# Editing a nanobody against a Venturiales thioesterase domain

The target is a thioesterase domain-containing protein from Venturiales.

Target sequence: MAPAKGINSYLHVDLSQPIEGRIKSLQQEIIASPDYAGFDVSGLKQCKLISASVEKQSSTWELTVTPELCNKSGNLHGGAAATLLDTLTSTAFLTIAKEGFLDAGHVSRALNTTYLRPVPVGSVCRVECEVVAAGKNTAMARGVIYSADGKACVHCAHDKAVFKKAKL

Starting nanobody, numbered sequentially along the chain: QVQLVESGGGLVRTGGSLRLSCAASGSTFAKKSTKWYRQAPGLQREWIATIKSKKPVIYASSVEGRFTGSRENEETVYLYLNNLEPEDTAVYYCEVTDEDTKPKYWGQGTQVTVSS

Folding the sequences together gives this model.
């Protein structure tokens, strides 16, 4: 079943806010909405926005790896990492969204995740997300989860289809 | 004619607290989004908080944990300023945006001055 109407914050971007407000609003729509109980909620609650840059077209997050995000070996589950990067890389597009551009929603076409190093439970990671390319119909973002000592642990390339608002 | 009236500013020492309020005067509009901004001398206006009905308040990182926004009724919102620092010295403005019509309304602001 498709998600309920109005849950996808990318369909209702409040451009009257600066990019920090836009990104925090998206996170709140997921983690604090009474109408949403998706499996991504617990992981996104462990993410804190550190910074966002219009110049670098990027967002930087802190991720705390809690036990419920981990596999049997006590490391960040590959599926949890992919789920987080799906959303977190998408937040980079909010740094360049404007009226008529990236303001009507987008959906994943591909999410390519490469697991480079294990991320143990209790880790406090830096997640760096950036726009690679964005056009009227397609967009690409990249994300990396870094360990506290700066080593790349998970890399993500995220291809999206971009929608336009209906204006008839 | 609608006017937004900010109040509650003043002079306070470092570490002090203030409560700012934003009230509509004249006619009432649907208040779907109320934002607080501040402007220090010589700087661009800085967004600090967004208050929407039935949603948690979102804050700029510069004030998160120290400032608290709340809505008391359809026509009044508050911004509680705690643990104030000299860098918080500014004129504080509220802004109301009606998403259906896109007009923005704001008042003349209220001065907050934080002394050491």
């Amino acid at each position: 079943m498709a998600p309920a109407k109005g849950i996808n914050s990318y369909l209702h971007v409040d451009l009257s806010q600066p990019i920090e407000g836009r990104i925090k609003s998206l996170q709140q729509e997921i983690i604090a909405s009474p109408d949403y109980a998706g499996f991504d909620v617990s992981g996104l609650k462990q993410c804190k926005l550190i910074s966002a840059s219009v110049e670098k077209q990027s967002s930087t997050w802190e991720l705390t790896v809690t036990p419920e995000l981990c596999n049997k070996s006590g490391n960040l589950h590959g599926g949890a990492a992919a789920t987080l990067l799906d959303t977190l890389t998408s937040t980079a597009f909010l740094t360049i969204a404007k009226e008529g551009f990236l303001d009507a929603g987008h959906v994943s076409r591909a999410l390519n995740t490469t697991y480079l190093r294990p991320v143990p439970v209790g880790s406090v990671c830096r997640v760096e997300c950036e726009v690679v390319a964005a056009g009227k119909n397609t967009a690409m973002a990249r994300g990396v989860i870094y360990s506290a000592d700066g080593k790349a642990c998970v890399h993500c390339a995220h291809d999206k289809a971009v929608f336009k608002k209906a204006k008839l | 004619q609608v006017q937004l009236v900010e109040s509650g500013g003043g002079l306070v020492r470092t570490g002090g607290s203030l409560r700012l309020s934003c009230a509509a005067s004249g006619s009432t509009f649907a208040k779907k989004s109320t934002k607080w901004y501040r402007q220090a001398p010589g700087l661009q206006r800085e967004w600090i908080a967004t208050i929407k009905s039935k949603k948690p308040v979102i804050y700029a990182s510069s004030v998160e944990g120290r400032f608290t926004g709340s809505r008391e009724n359809e026509e009044t919102v508050y911004l509680y300023l705690n643990n104030l620092e000299p860098e918080d010295t500014a004129v504080y403005y509220c802004e109301v945006t009606d998403e259906d019509t896109k007009p923005k309304y704001w008042g003349q602001g209220t001065q907050v001055t934080v002394s050491s």

All structures and effects described here are a model's predictions, and none has been verified by experiment.

## Round 1: P56I + I58M + Y59A

These three CDR2 edits are predicted to weaken binding. In the starting binder, P56 rests against the target's Q28 and A32, I58 against K24 and S25, and the backbone of Y59 hydrogen-bonds to K24. All of these partners lie in a helix. The variant has no reliable placement, so its contacts cannot single out a cause.

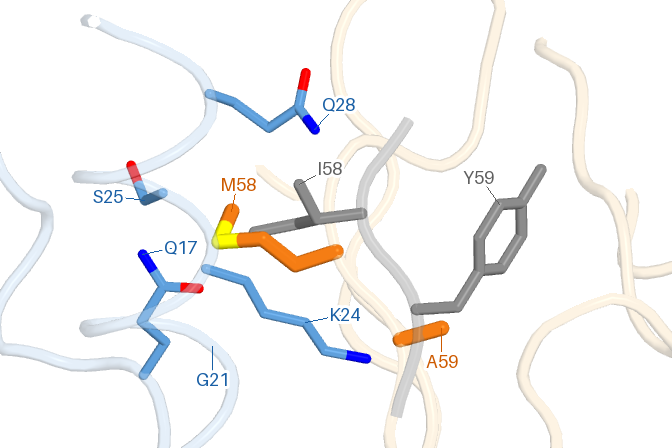
I58M and Y59A near the target's Q17, G21, K24, S25 and Q28, with old side chains in gray, new ones in orange and target residues in blue. The close-ups each come from a single predicted structure, whose polar contacts are dashed; the text follows the consensus of the predictions, so the two can differ.

## Round 2: T50R + P56Q + K104W

This combination is predicted to be damaging. The binder's T50 starts out packed against and hydrogen-bonded to the target's Q17, while K104 only grazes S16. Larger side chains at 50, 56 and 104 may crowd the interface, but the modelled complex is too uncertain to tell.

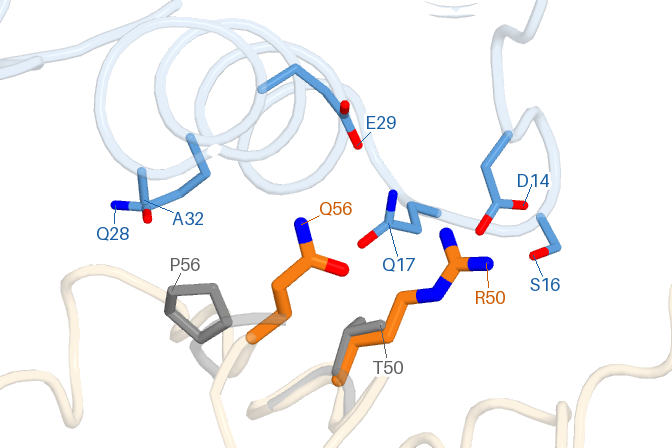
P56Q and T50R, overlaid on the earlier pose, with the target's D14, S16, Q17, Q28, E29 and A32.

## Round 3: K35H + K55N + K104S

Predicted affinity falls when these three lysines are replaced. The binder's K35 forms a salt bridge with the target's D14 and contacts S16 and Q17, and K55 pairs with E29. Removing positive charge opposite acidic residues is a plausible cost, although no dependable pose emerges to confirm it.

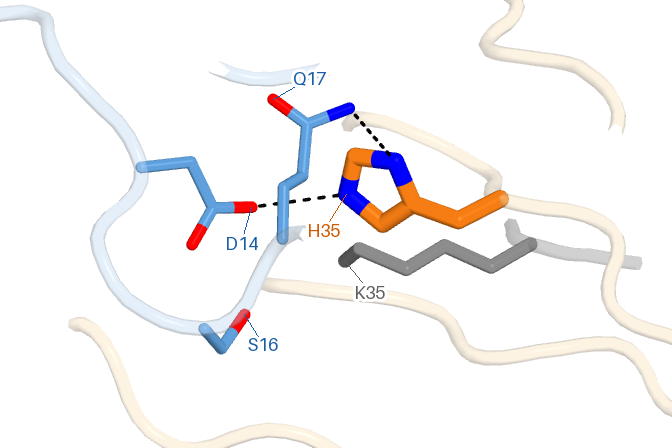
K35H beside the target's D14, S16 and Q17.

## Round 4: K55R + I58R + Y59R

Three arginines in CDR2 are predicted to destabilize the complex, and its geometry is again unresolved. Arginine keeps the charge at binder position 55, but at 58 it puts a positive group where a hydrophobic one meets the target's K24, which may be unfavorable. The starting design remains the best so far.

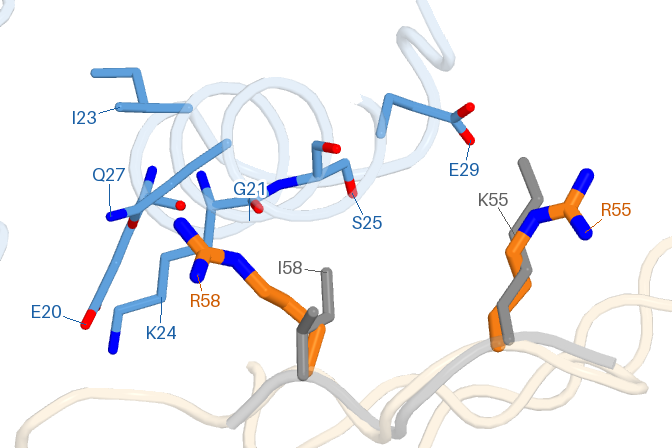
I58R and K55R, overlaid on the earlier pose, with target residues including K24, S25 and E29.

## Round 5: K55Y

With K55Y, the nanobody is predicted to bind more tightly. The lysine offered a salt bridge to the target's E29. The tyrosine hydrogen-bonds to that same residue and lies across Q28, E29, A32, S33 and P34, where the helix gives way to a loop. Its broad ring probably covers this surface better than a thin, flexible chain.

The pose also shifts. The binder's K52 now pairs with the target's E29 and K104 with D14, while E95 comes close to the like-charged D14. The hydrogen bonds from K35 to S16 and from T50 to Q17 disappear, as does P56's contact with Q28. K55Y is carried forward.

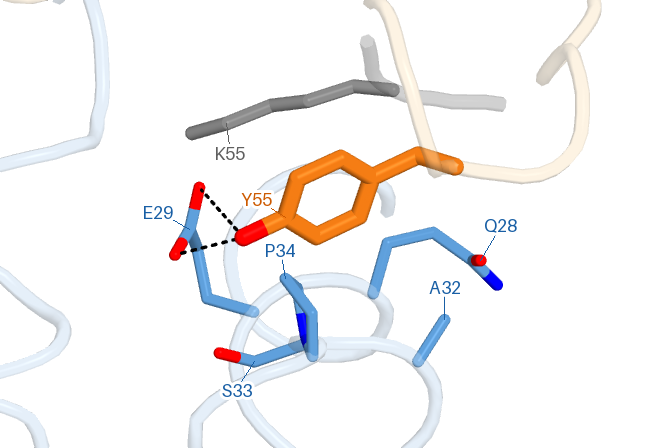
K55Y with the target's Q28, E29, A32, S33 and P34.

## Round 6: K52N + Y59K

Predicted affinity drops sharply with this pair. Asparagine at binder position 52 gives up the salt bridge to the target's E29 and finds no lasting partner. K59 keeps the hydrogen bond to K24, which uses the binder's backbone. Elsewhere, Y55 loses the target's P34 and K104 its bridge to D14. The two edits' shares of the loss cannot be separated.

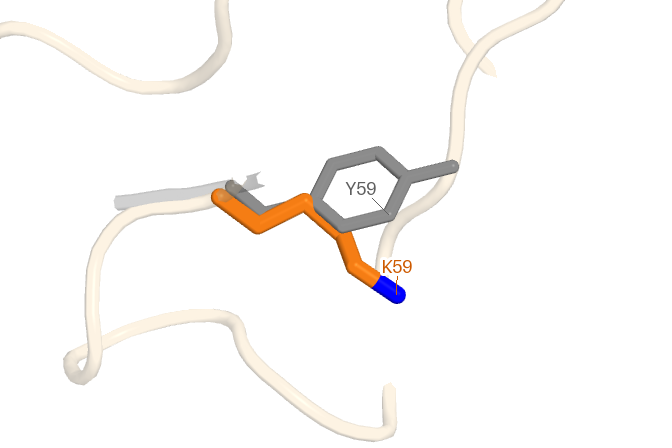
Y59K, with no target residue near enough to draw.

## Round 7: I58V

Shortening this side chain by one carbon is predicted to be damaging. The binder's I58 touches the target's K24, S25 and Q28, whereas valine misses S25. T50 regains its hydrogen bond to Q17 and P56 its contact with Q28, but Y55 loses A32, P34 and its bond to E29. With these neighbors, the smaller residue seems to leave the tyrosine less well seated.

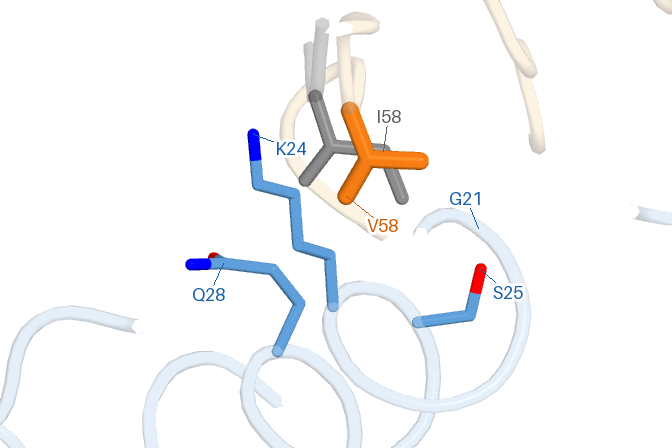
I58V facing the target's G21, K24, S25 and Q28.

## Round 8: K104R

The K104R variant is predicted to bind more weakly. In the best design so far, this CDR3 lysine forms a salt bridge with the target's D14 and a hydrogen bond with S16. Arginine merely leans on S16, and the binder's Y55 slips off A32 and P34. A restored bond from T50 to the target's Q17 and other small gains apparently do not compensate. Keeping a charge does not guarantee keeping its interactions.

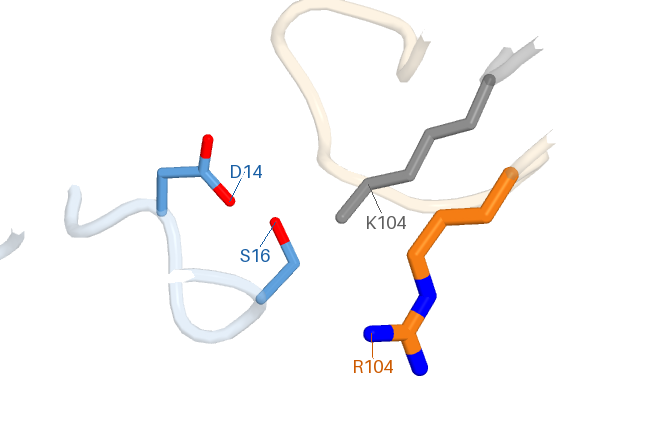
K104R next to the target's D14 and S16.

## Round 9: K52G + P56V + I58V

Together, these edits are predicted to stabilize the complex. The binder's P56 touched only the target's A32, while V56 nestles against S25, Q28 and E29. V58 still meets K24 and Q28, so the two valines cover adjacent stretches of the helix. G52 abandons the salt bridge to E29.

Across the interface, the binder's S33 gains packing and a hydrogen bond with the target's D14, and K35 bonds to S16 again. E95 no longer sits close to D14, though K104 loses its bridge there and Y55 loses Q28.

I58V alone was unfavorable, so context matters: perhaps V56 makes up for the contact with S25 that V58 lacks. The result also suggests that the lost K52 bridge is not enough to explain round 6. No one edit can take the credit, and all three are kept.

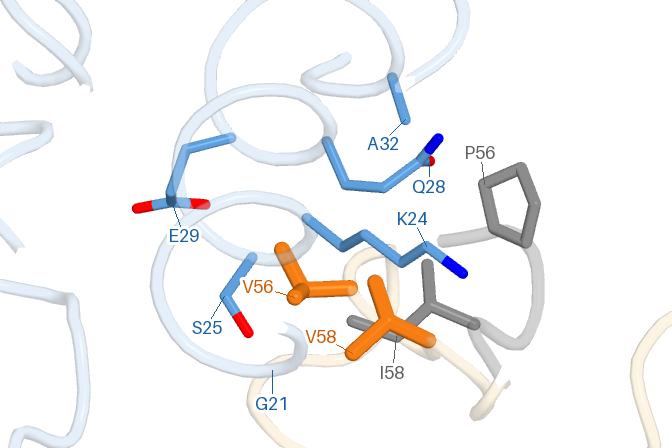
I58V and P56V along the target's G21, K24, S25, Q28, E29 and A32.

## Round 10: Y55W + D100R

Predicted affinity rises with these two edits. The binder's W55 covers the same target residues as the tyrosine, A32, S33 and P34. Position 100 in CDR3 has no persistent contact as either aspartate or arginine. A larger ring or a more positive binder might help, but the contacts do not explain the gain. Both edits join the best design so far.

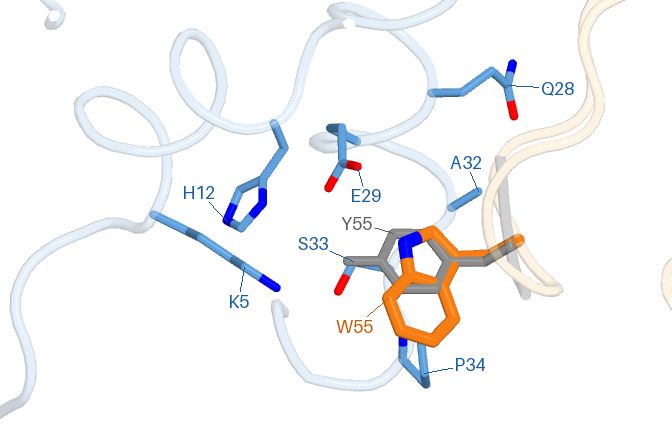
Y55W among target residues including E29, A32, S33 and P34.

## Round 11: S33D + Y59F + T97L

This set is predicted to be severely damaging. At binder position 33, a serine hydrogen-bonded to the target's D14 becomes an aspartate, bringing two negative charges together. Leucine at 97 cannot make the threonine's hydrogen bond to the target's S16, and T50 stops packing against Q17. F59 preserves the backbone bond to K24, so the disrupted polar contacts around the target's loop are the likelier cause.

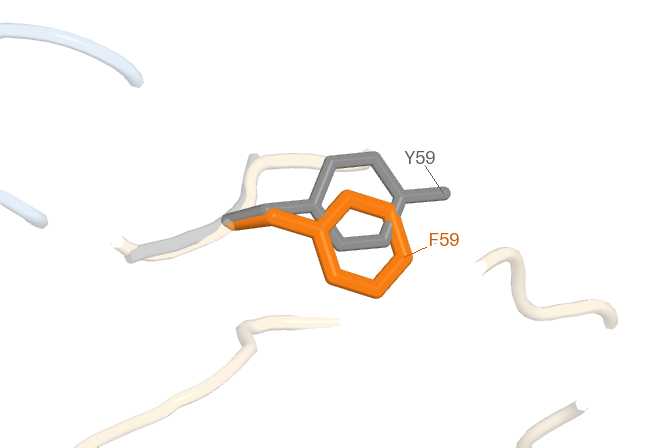
Y59F, with no target residue close enough to show.

## Round 12: K32R + Y59G + E95D

This variant is predicted to bind much more weakly. The binder's R32 gains only a glancing contact with the target's H12, and D95 loses the glutamate's faint touch on S16. G59 no longer hydrogen-bonds to K24, possibly because glycine loosens the backbone. W55 trades the target's S33 and P34 for S25, Q28 and a hydrogen bond to E29, and V56 loses S25. CDR2 appears to sit less favorably on the helix.

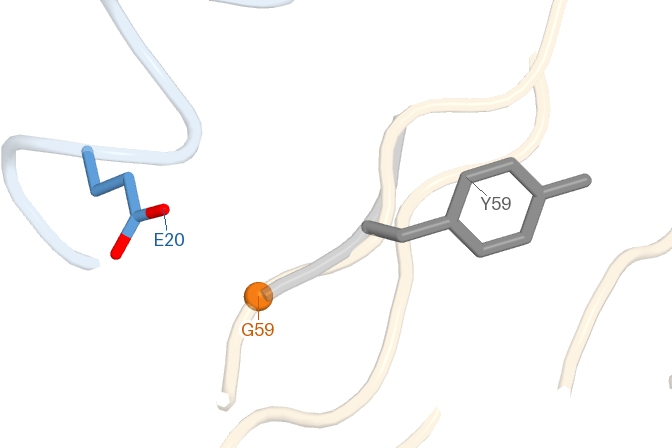
Y59G near the target's E20.

## Round 13: V58N

On its own, V58N is predicted to destabilize the complex greatly, leaving no trustworthy pose. The binder's valine packs against the target's K24 and Q28. Although both have polar tips, their carbon stems can support a hydrophobic neighbor, and a polar amide is probably a poor substitute.

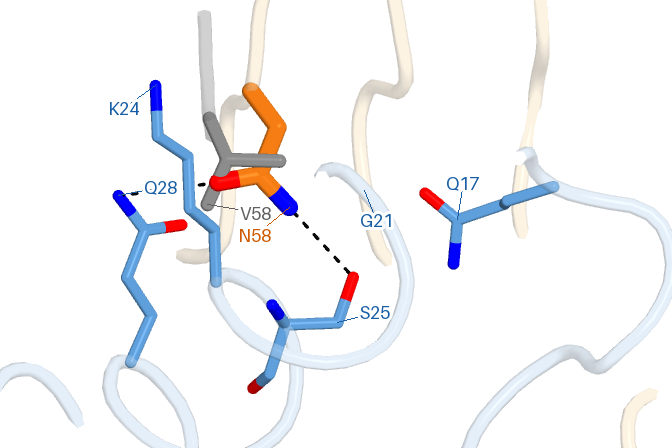
V58N with the target's Q17, G21, K24, S25 and Q28.

## Round 14: W55Y + E99K

These edits are predicted to be tolerated, with essentially no change in affinity. The binder's Y55 covers the target's A32, S33 and P34, adding packing and a hydrogen bond with E29. Binder position 99 makes no steady contact with either charge. Both rings seem to fit, though the accompanying edit prevents a clean comparison. The design with W55 is retained.

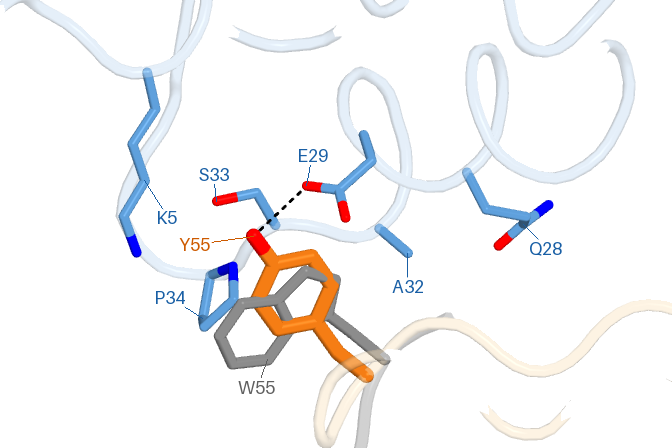
W55Y with the target's K5, Q28, E29, A32, S33 and P34.

## Round 15: S33R + V56T + V58N

Predicted affinity falls steeply with this trio, and the model cannot place the binder with confidence. The edits replace the binder serine that bonds to the target's D14 and make both helix-facing valines polar. Since V58N alone gives a large predicted loss, little can be concluded about the other two.

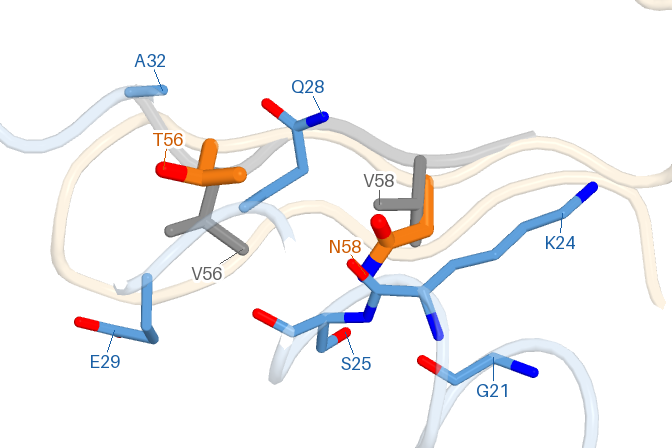
V56T and V58N, overlaid on the earlier pose, with the target's G21, K24, S25, Q28, E29 and A32.

## What the predictions favor

The best design overall comes from round 10 and carries K52G + K55W + P56V + I58V + D100R. It is predicted to bind much more tightly than the starting nanobody, with a confidently modelled interface.

Final sequence: QVQLVESGGGLVRTGGSLRLSCAASGSTFAKKSTKWYRQAPGLQREWIATIGSKWVVVYASSVEGRFTGSRENEETVYLYLNNLEPEDTAVYYCEVTDERTKPKYWGQGTQVTVSS

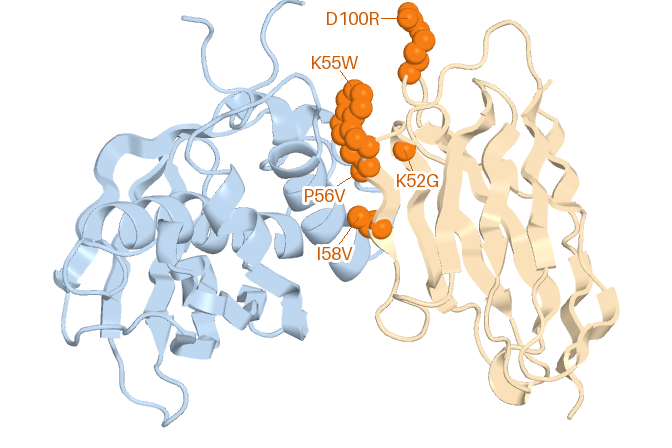
The final complex, with the target in pale blue, the binder in pale orange and side chains that differ from the start as orange spheres.

Along the target's helix, the predictions favor hydrophobic coverage from CDR2. Binder position 55 suits tyrosine or tryptophan over the target's A32, S33 and P34. Valines at 56 and 58, accompanied by G52, cover K24, S25, Q28 and E29. Avoid polar residues at 58, and judge a smaller side chain there together with its neighbors.

At the target's D14, S16 and Q17, the predictions favor hydrogen-bonding and positive partners: the binder's S33, K35, T50 and T97. An acid facing D14 or a hydrophobic replacement for T97 looks risky, although those edits were only tested together.

The binder's Y59 is also worth keeping. It holds the target's K24 through its backbone, and every variant replacing it is predicted to bind more weakly, though each includes other edits. Finally, the framework contributes contacts that no round tests: W47 rests on the target's P18, E20 and G21, S61 hydrogen-bonds to E20, and E64 forms a salt bridge with K24.